The starting design is a nanobody seated against the SCP2 domain of YusD from Bacillus subtilis, with its framework and CDRs covering a helix and CDR3 running along a strand. All structures and binding effects here are model predictions, and experiments might show something different.

Target: NASTLLITFQGEAEALTVSINEQGEMKKVSPPQTSNLTFYGNQTEIIDLLHGDISLQHLIQSGSLKVKGSFRALLKLEAIL

Starting nanobody, numbered sequentially rather than by an antibody scheme: EVQLVESGGGLVQAGGSLRLFCAASGFPFRNSPMAWLRQAPGKRREWVALIESVGGQEYAKSVKDRFTISRDNAKNTVSLQMNSLKPEDTAIYFCAKRTTIDGYSTVSWGQGTQVTVSS

The two are predicted to dock like this:
Amino acid sequence: NASTLLITFQGEAEALTVSINEQGEMKKVSPPQTSNLTFYGNQTEIIDLLHGDISLQHLIQSGSLKVKGSFRALLKLEAIL
Amino acid sequence: EVQLVESGGGLVQAGGSLRLFCAASGFPFRNSPMAWLRQAPGKRREWVALIESVGGQEYAKSVKDRFTISRDNAKNTVSLQMNSLKPEDTAIYFCAKRTTIDGYSTVSWGQGTQVTVSS
Repeated sequence: NASTLLITFQGEAEALTVSINEQGEMKKVSPPQTSNLTFYGNQTEIIDLLHGDISLQHLIQSGSLKVKGSFRALLKLEAIL
Repeated sequence: EVQLVESGGGLVQAGGSLRLFCAASGFPFRNSPMAWLRQAPGKRREWVALIESVGGQEYAKSVKDRFTISRDNAKNTVSLQMNSLKPEDTAIYFCAKRTTIDGYSTVSWGQGTQVTVSS
């Protein structure tokens, strides 16, 4: 079935959950259920990411975002990045 | 120190079979789920197979029913039996584990072993 991944981006004050398809397209989910992955980082960079001003791969590689989640979800993320 | 060393790769004709091995050390292997990833030239790294610590298995759609993941907790090894190989299976294959530091996770993998499937 579709490789949709639910991801929560947790900033200092706010959290936002999106779904990401195999093509890397993000769609906001409201209200979110339990997500497969949670990224933690700075609120400004998360906003820039969601506006398309900076890539998820860049933020992960720079260490700006850190992640928690199941191994299965982390493996699926490797296929999207 | 965590080490993952893949072996068993090589050149094989389409329709053939190959068995990969991963030697693991430096972590509590028996309690760790393990996986195989692969990366073909010019493509992103993709998940291939996962095996739970107690032996449950899961496969990517593209390899299901052709590949079998297994583990040997006495030898700290993971294996990938690859049957009915296709040219699109050509890739570097990596053995992978989750690494968790202070509750945050990454995926760690070894140097990889090249599998080349000729038509």

Target Phe71 is surrounded by binder Pro33, Ala35, Leu50, Arg98 and Val107, while target Leu75 meets binder Ala35, Leu37, Trp47 and Leu50. In CDR3, Ser105 makes a backbone-to-backbone hydrogen bond with target Val67, and Tyr104 lies across target Tyr40, Lys66 and Lys68. Binder Glu58 forms a salt bridge with target Arg72, and framework Arg44 hydrogen-bonds to the backbone of target Ile80 and Leu81. Each variant is compared with the template, the best design so far.

## Variant 1

Applied to the template, Gln57→Gly/Glu58→Asp/Arg98→Trp is predicted to strongly disfavor binding. It removes the arginine that hydrogen-bonds to the backbone of target Gly69 and shortens the acid facing target Arg72. No reliable pose emerges, so the cause stays open.

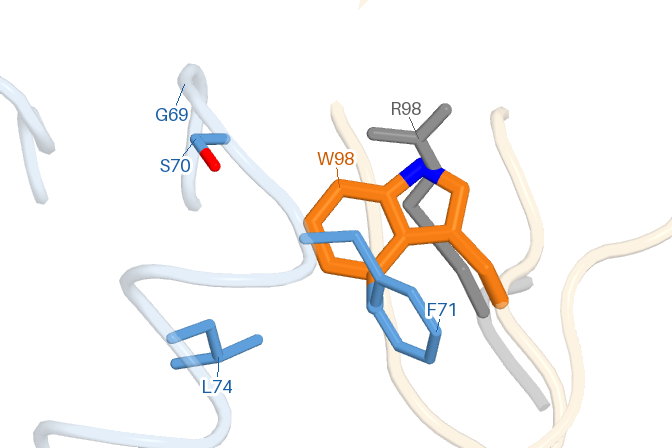
Arg98→Trp beside target Gly69, Phe71 and Leu74, with the old side chain in gray overlaid on the new pose, the new one orange and target residues blue. Here and below, any dashes link polar atoms that lie close in one sampled model; a bond that most other predictions lack is treated as absent in the text.

## Variant 2

On this prediction, Pro33→Val/Leu50→Trp/Arg98→Leu/Tyr104→Ile would make binding much weaker. Three of the replaced side chains border target Phe71. Reshaping them together may spoil its pocket, but the new placement is too uncertain to tell.

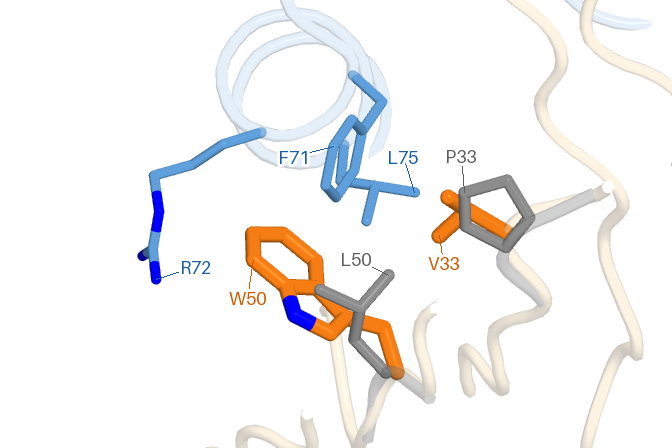
Leu50→Trp and Pro33→Val near target Phe71, Arg72 and Leu75.

## Variant 3

Computed affinity following Glu58→Asp/Arg98→Trp/Tyr104→Leu turns out higher, and this becomes the template. Trp98 trades the arginine's hydrogen bond for broad packing over target Val67, Gly69, Ser70, Phe71 and Leu74, a surface that plausibly suits a flat ring. Asp58 keeps the salt bridge, and Leu104 retains target Tyr40 and Lys66. Variant 1 shares two of these substitutions, so their value appears to depend on what accompanies them.

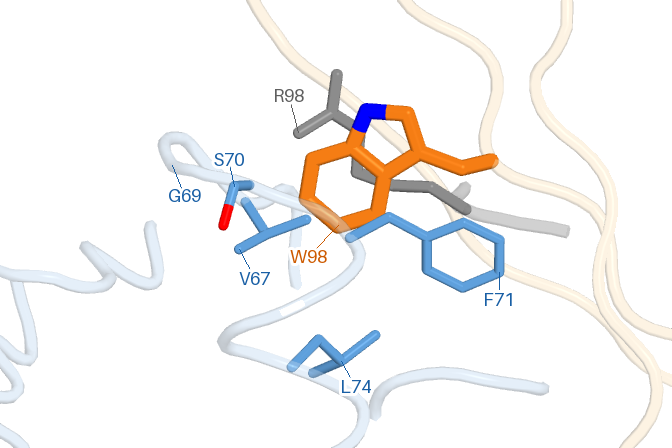
Arg98→Trp with target Val67, Gly69, Ser70, Phe71 and Leu74.

## Variant 4

The Asp58→Glu/Trp98→Tyr/Thr99→Leu variant's modelled binding falls far below the template's. It gives up the broadly packed indole, restores the longer acid and changes a CDR3 residue with no stable target contact. Without a dependable pose, none can be singled out.

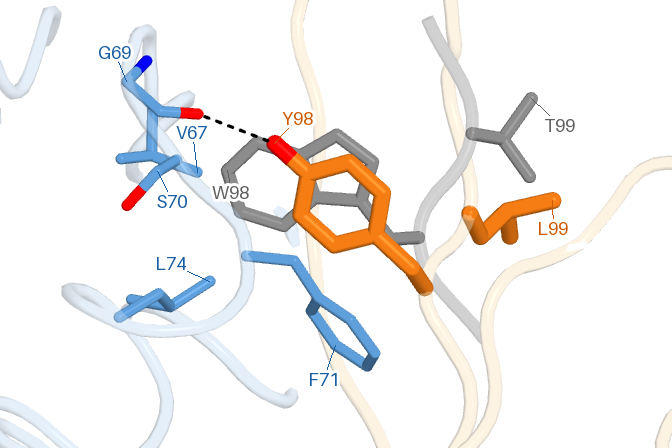
Trp98→Tyr and Thr99→Leu near target Val67, Gly69 and Phe71.

## Variant 5

Applied to the template, Trp98→His/Leu104→Phe/Thr106→Asp disfavors binding in the model. Of the tryptophan's partners, the smaller His98 keeps only target Phe71, and Asp106 leaves target Lys66. Phe104 covers more of the target strand, apparently without making up the difference.

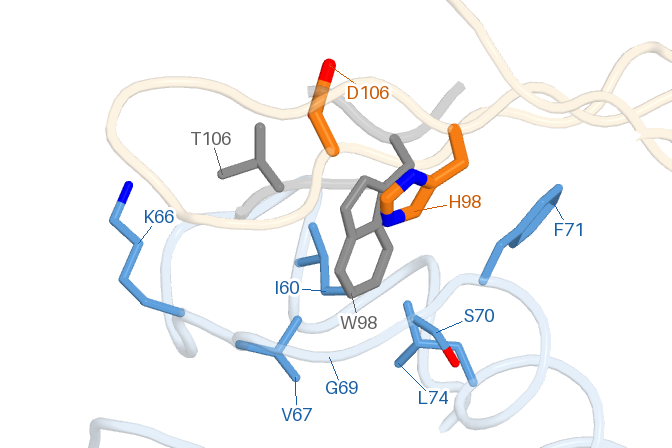
Trp98→His and Thr106→Asp with target Ile60, Lys66 and Phe71.

## Variant 6

On this prediction, Thr100→Ile/Leu104→Phe/Thr106→Asp would make binding weaker. Phe104 again adds target Val67 and Lys68, but neither Ile100 nor Asp106 finds a steady partner. Binder Leu50 shifts off target Phe71, and framework Arg45 loses its salt bridge to target Glu78; these losses may outweigh the extra packing.

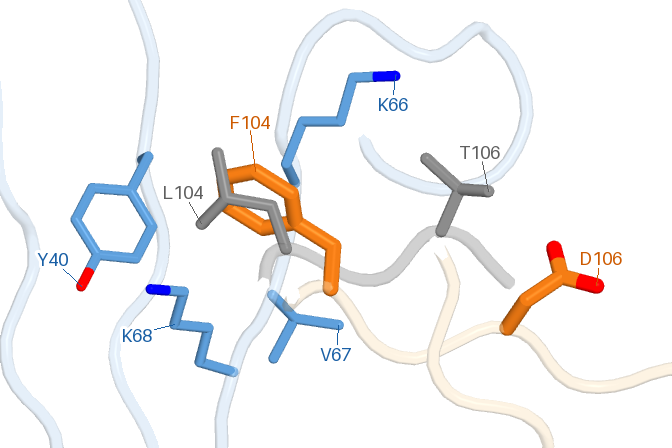
Leu104→Phe and Thr106→Asp beside target Tyr40, Lys66, Val67 and Lys68.

## Variant 7

Predicted affinity following Asn31→Asp/Glu52→Ser/Thr99→Leu turns out lower. None of these CDR positions holds the target before or after. Any effect is probably indirect: binder Asp58 stops packing against target Arg72, and Val107 leaves target Ile60.

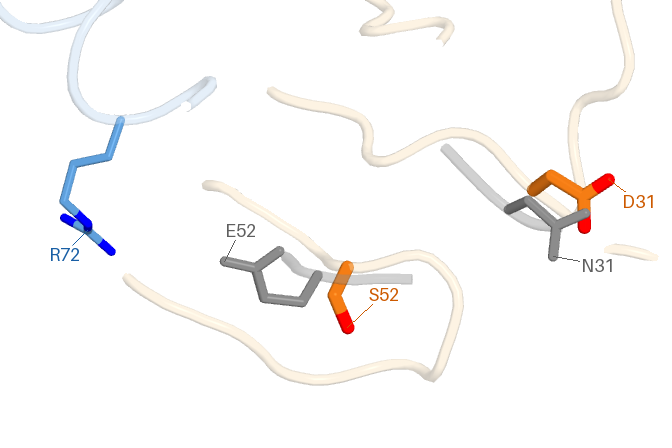
Glu52→Ser and Asn31→Asp, shown with target Arg72.

## Variant 8

The Pro33→Trp/Ala96→Trp/Ser108→Thr variant's computed binding parallels the template's. Trp33 stays on target Phe71, and Trp96 reaches target Phe71 and Glu78 where alanine only grazed the former. CDR3 meanwhile loses some packing against target Lys66 and Val67, so the added bulk seems to exchange one contact for another. The template stays.

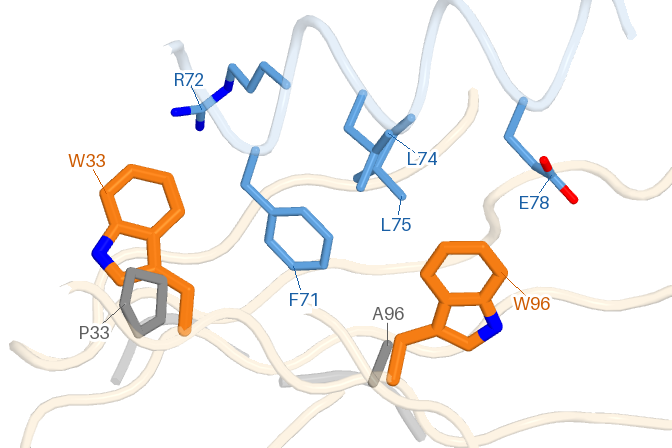
Ala96→Trp and Pro33→Trp around target Phe71 and Glu78.

## Variant 9

Applied to the template, Leu104→Met/Thr106→Ala/Val107→Leu is expected to disfavor binding sharply. All three original residues touch the target, with Val107 against target Ile60 and Leu74. This CDR3 stretch may be sensitive to shape, though there is no trustworthy pose to confirm it.

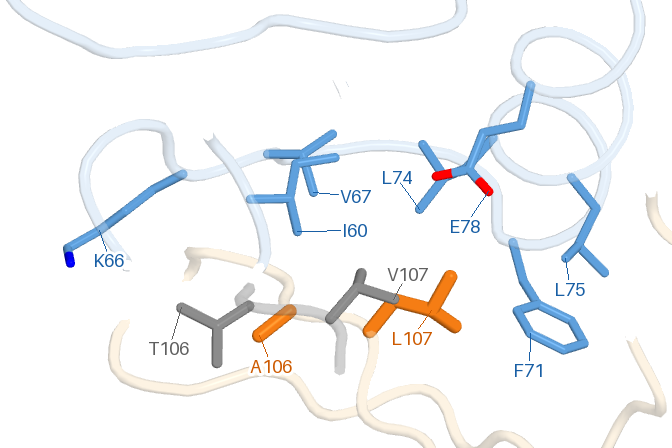
Val107→Leu and Thr106→Ala near target Ile60, Lys66 and Leu74.

## Variant 10

On this prediction, Met34→Glu/Ala96→Tyr/Lys97→Val would make binding weaker. Tyr96 gains a hydrogen bond to target Glu78, while binder Arg45 loses its salt bridge to that residue. The methionine at position 34 usually points into a nanobody's core, so a charge there may also be costly.

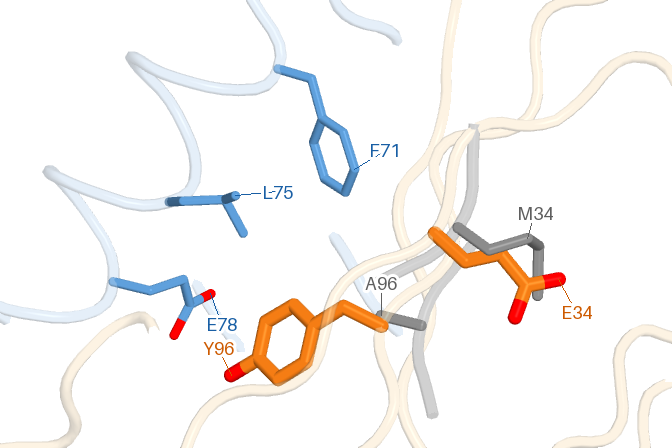
Ala96→Tyr and Met34→Glu with target Phe71, Leu75 and Glu78.

## Variant 11

Modelled affinity following Asn31→Asp/Asp102→Gly/Leu104→Phe/Ser105→Ala is essentially unchanged, and the template stays. Ala105 keeps the hydrogen bond to target Val67, as befits a bond between backbones. Phe104 adds target Lys68, while the binder's Arg45 salt bridge disappears.

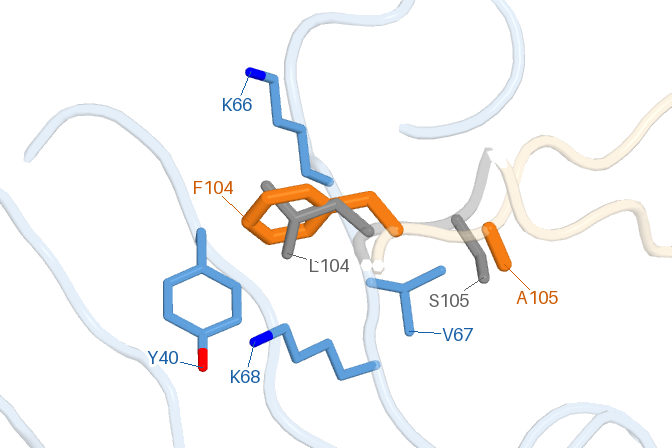
Leu104→Phe and Ser105→Ala beside target Tyr40, Val67 and Lys68.

## Variant 12

The Pro33→Gln/Met34→Val/Trp98→Tyr/Ser105→Gly variant's predicted binding roughly matches the template's, and it is not carried forward. Tyr98 rests on target Val67, Phe71 and Leu74 and hydrogen-bonds to the backbone of target Gly69. Tyrosine can evidently fill this site, which argues against blaming it alone for variant 4. Gly105 preserves the backbone pairing.

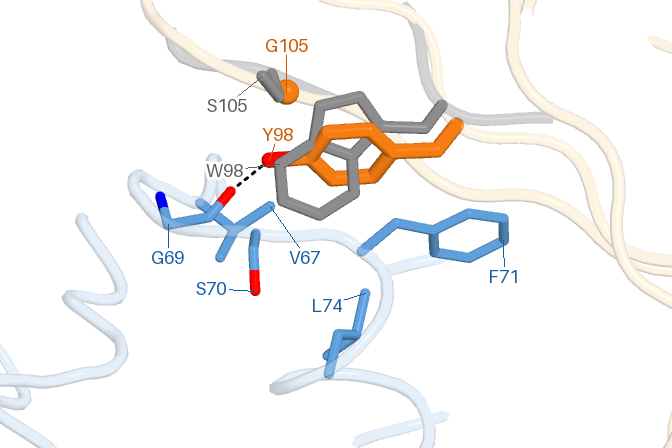
Trp98→Tyr and Ser105→Gly with target Val67, Gly69 and Phe71.

## Variant 13

Applied to the template, Glu52→Gly/Trp98→Tyr/Leu104→Phe/Ser105→Ala heavily disfavors computed binding. The pose is too uncertain for contacts to explain this. Each CDR3 substitution has appeared in a neutral variant, leaving their combination or the CDR2 glycine as possible causes.

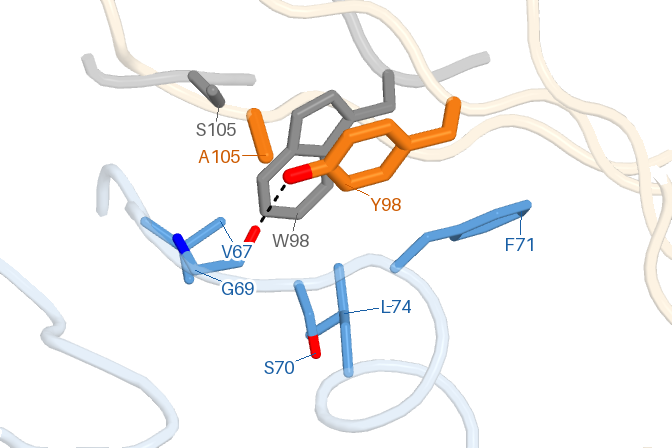
Trp98→Tyr and Ser105→Ala near target Val67, Phe71 and Leu74.

## Variant 14

On this prediction, Pro33→Glu/Gly56→Ile/Ser105→Ala would make binding stronger, and all three enter the template. Glu33 still touches target Phe71, Ala105 keeps both its bond and its packing with target Val67, and Ile56 has no lasting target contact. These unchanged contacts do not explain the gain.

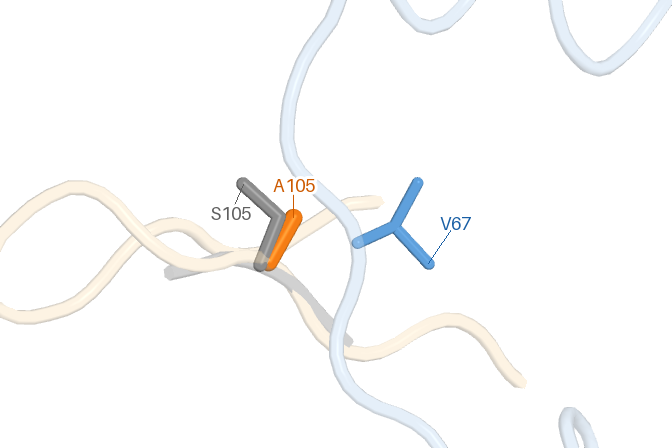
Ser105→Ala beside target Val67.

## Variant 15

Expected affinity following Ser32→Ala/Glu52→Ser/Asp102→Gly turns out lower. The only contact lost is a faint one between binder Glu52 and target Arg72. Every variant replacing Glu52 has fared worse, hinting at useful charge attraction, although none changes it alone.

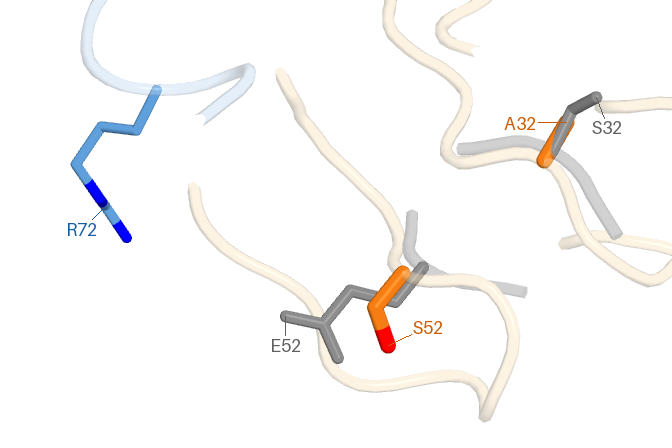
Glu52→Ser and Ser32→Ala, shown with target Arg72.

## Variant 16

The Val54→Gly/Thr99→Leu/Asp102→Gly/Thr106→Asp variant outperforms the template in predicted binding and replaces it. None of the new residues steadily touches the target, and position 106 gives up target Lys66. Elsewhere, binder Arg45 gains a hydrogen bond to target Gln57 and Trp98 extends to target Lys68, suggesting that the loops settle differently. The three CDR3 substitutions each also occur in poorer variants, so none is dependably helpful.

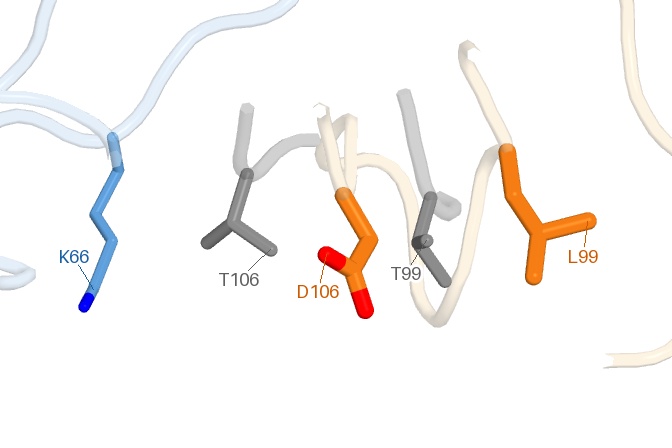
Thr106→Asp and Thr99→Leu, shown with target Lys66.

## Variant 17

Applied to the template, Asn31→Leu/Gln57→Gly/Thr100→Val/Leu104→Phe is about binding-neutral in the model and is not kept. Phe104 picks up target Lys68 as Trp98 releases it, perhaps an even trade. The other three positions remain without stable target contacts.

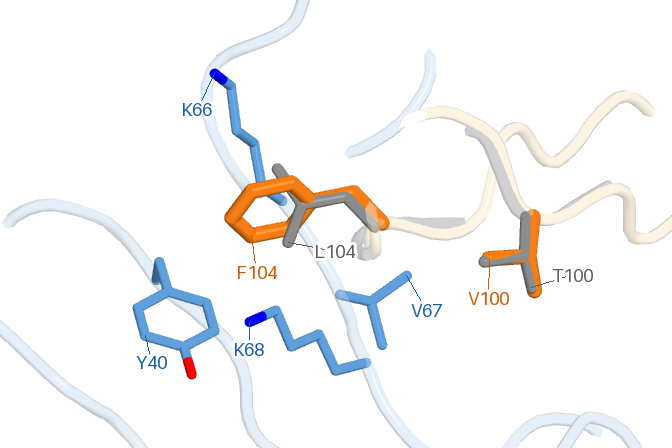
Leu104→Phe and Thr100→Val with target Tyr40, Lys66 and Lys68.

## Variant 18

On this prediction, Thr100→Pro/Leu104→Pro/Ala105→Gly would make binding far weaker. Pro104 retains the leucine's partners, and Gly105 keeps the hydrogen bond but not the packing with target Val67. Binder Trp98 loses target Lys68 and Ser70. Two prolines and a glycine may distort CDR3, at a cost the contacts only partly show.

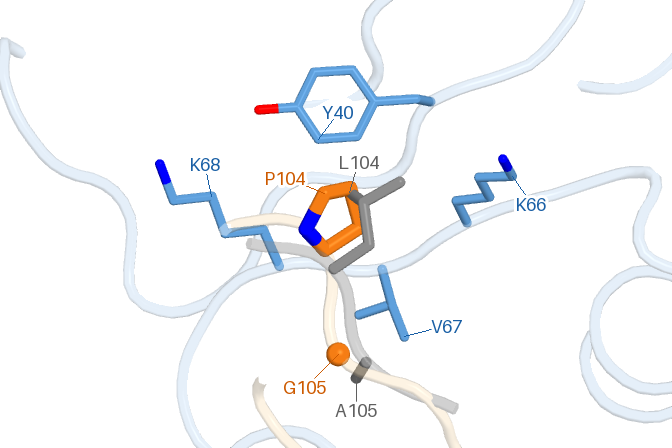
Leu104→Pro and Ala105→Gly beside target Tyr40, Lys66 and Val67.

## Final design and what the target wants

The best design is variant 16, which also carries the substitutions of variants 3 and 14. It is predicted to bind far better than the starting nanobody, with a confidently modelled interface.

Final sequence: EVQLVESGGGLVQAGGSLRLFCAASGFPFRNSEMAWLRQAPGKRREWVALIESGGIQDYAKSVKDRFTISRDNAKNTVSLQMNSLKPEDTAIYFCAKWLTIGGLADVSWGQGTQVTVSS

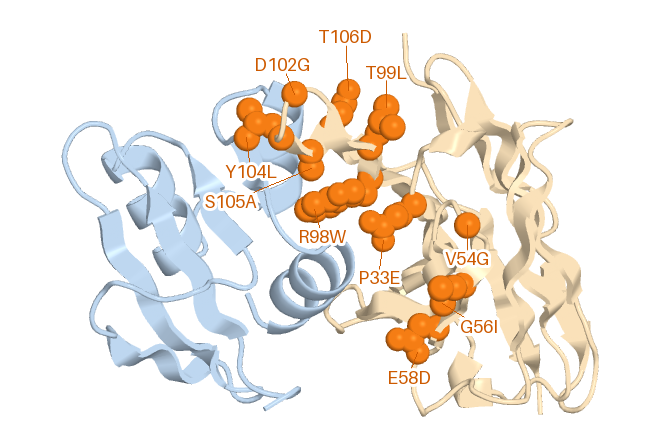
The final complex, with the target pale blue, the binder pale orange and side chains that differ from the start as orange spheres.

The predictions favor a largely hydrophobic cover over target Phe71, Leu74 and Leu75, supplied by binder Ala35, Leu37, Trp47, Leu50, Val107 and a large aromatic at 98. Tryptophan packs most widely there, tyrosine serves in one setting, and histidine covers little. Binder position 33 accepts varied side chains.

Along the target strand, they favor a backbone hydrogen bond to target Val67 from a small residue at binder position 105, with leucine at 104. Phenylalanine at 104 reaches farther but appears in no improved variant. Around the rim, binder Asp58 pairs with target Arg72, Arg45 with target Glu78 and Gln57, and Arg44 with the target's C-terminal backbone, while Trp109 rests on target Gln57, Ile60 and Gln61.

The modelled results caution against prolines in CDR3, a charge at binder position 34, replacing binder Glu52, and reshaping 104, 106 and 107 together. Since every variant combines substitutions, these preferences are inferences from combinations, and extra contacts alone do not ensure better predicted binding.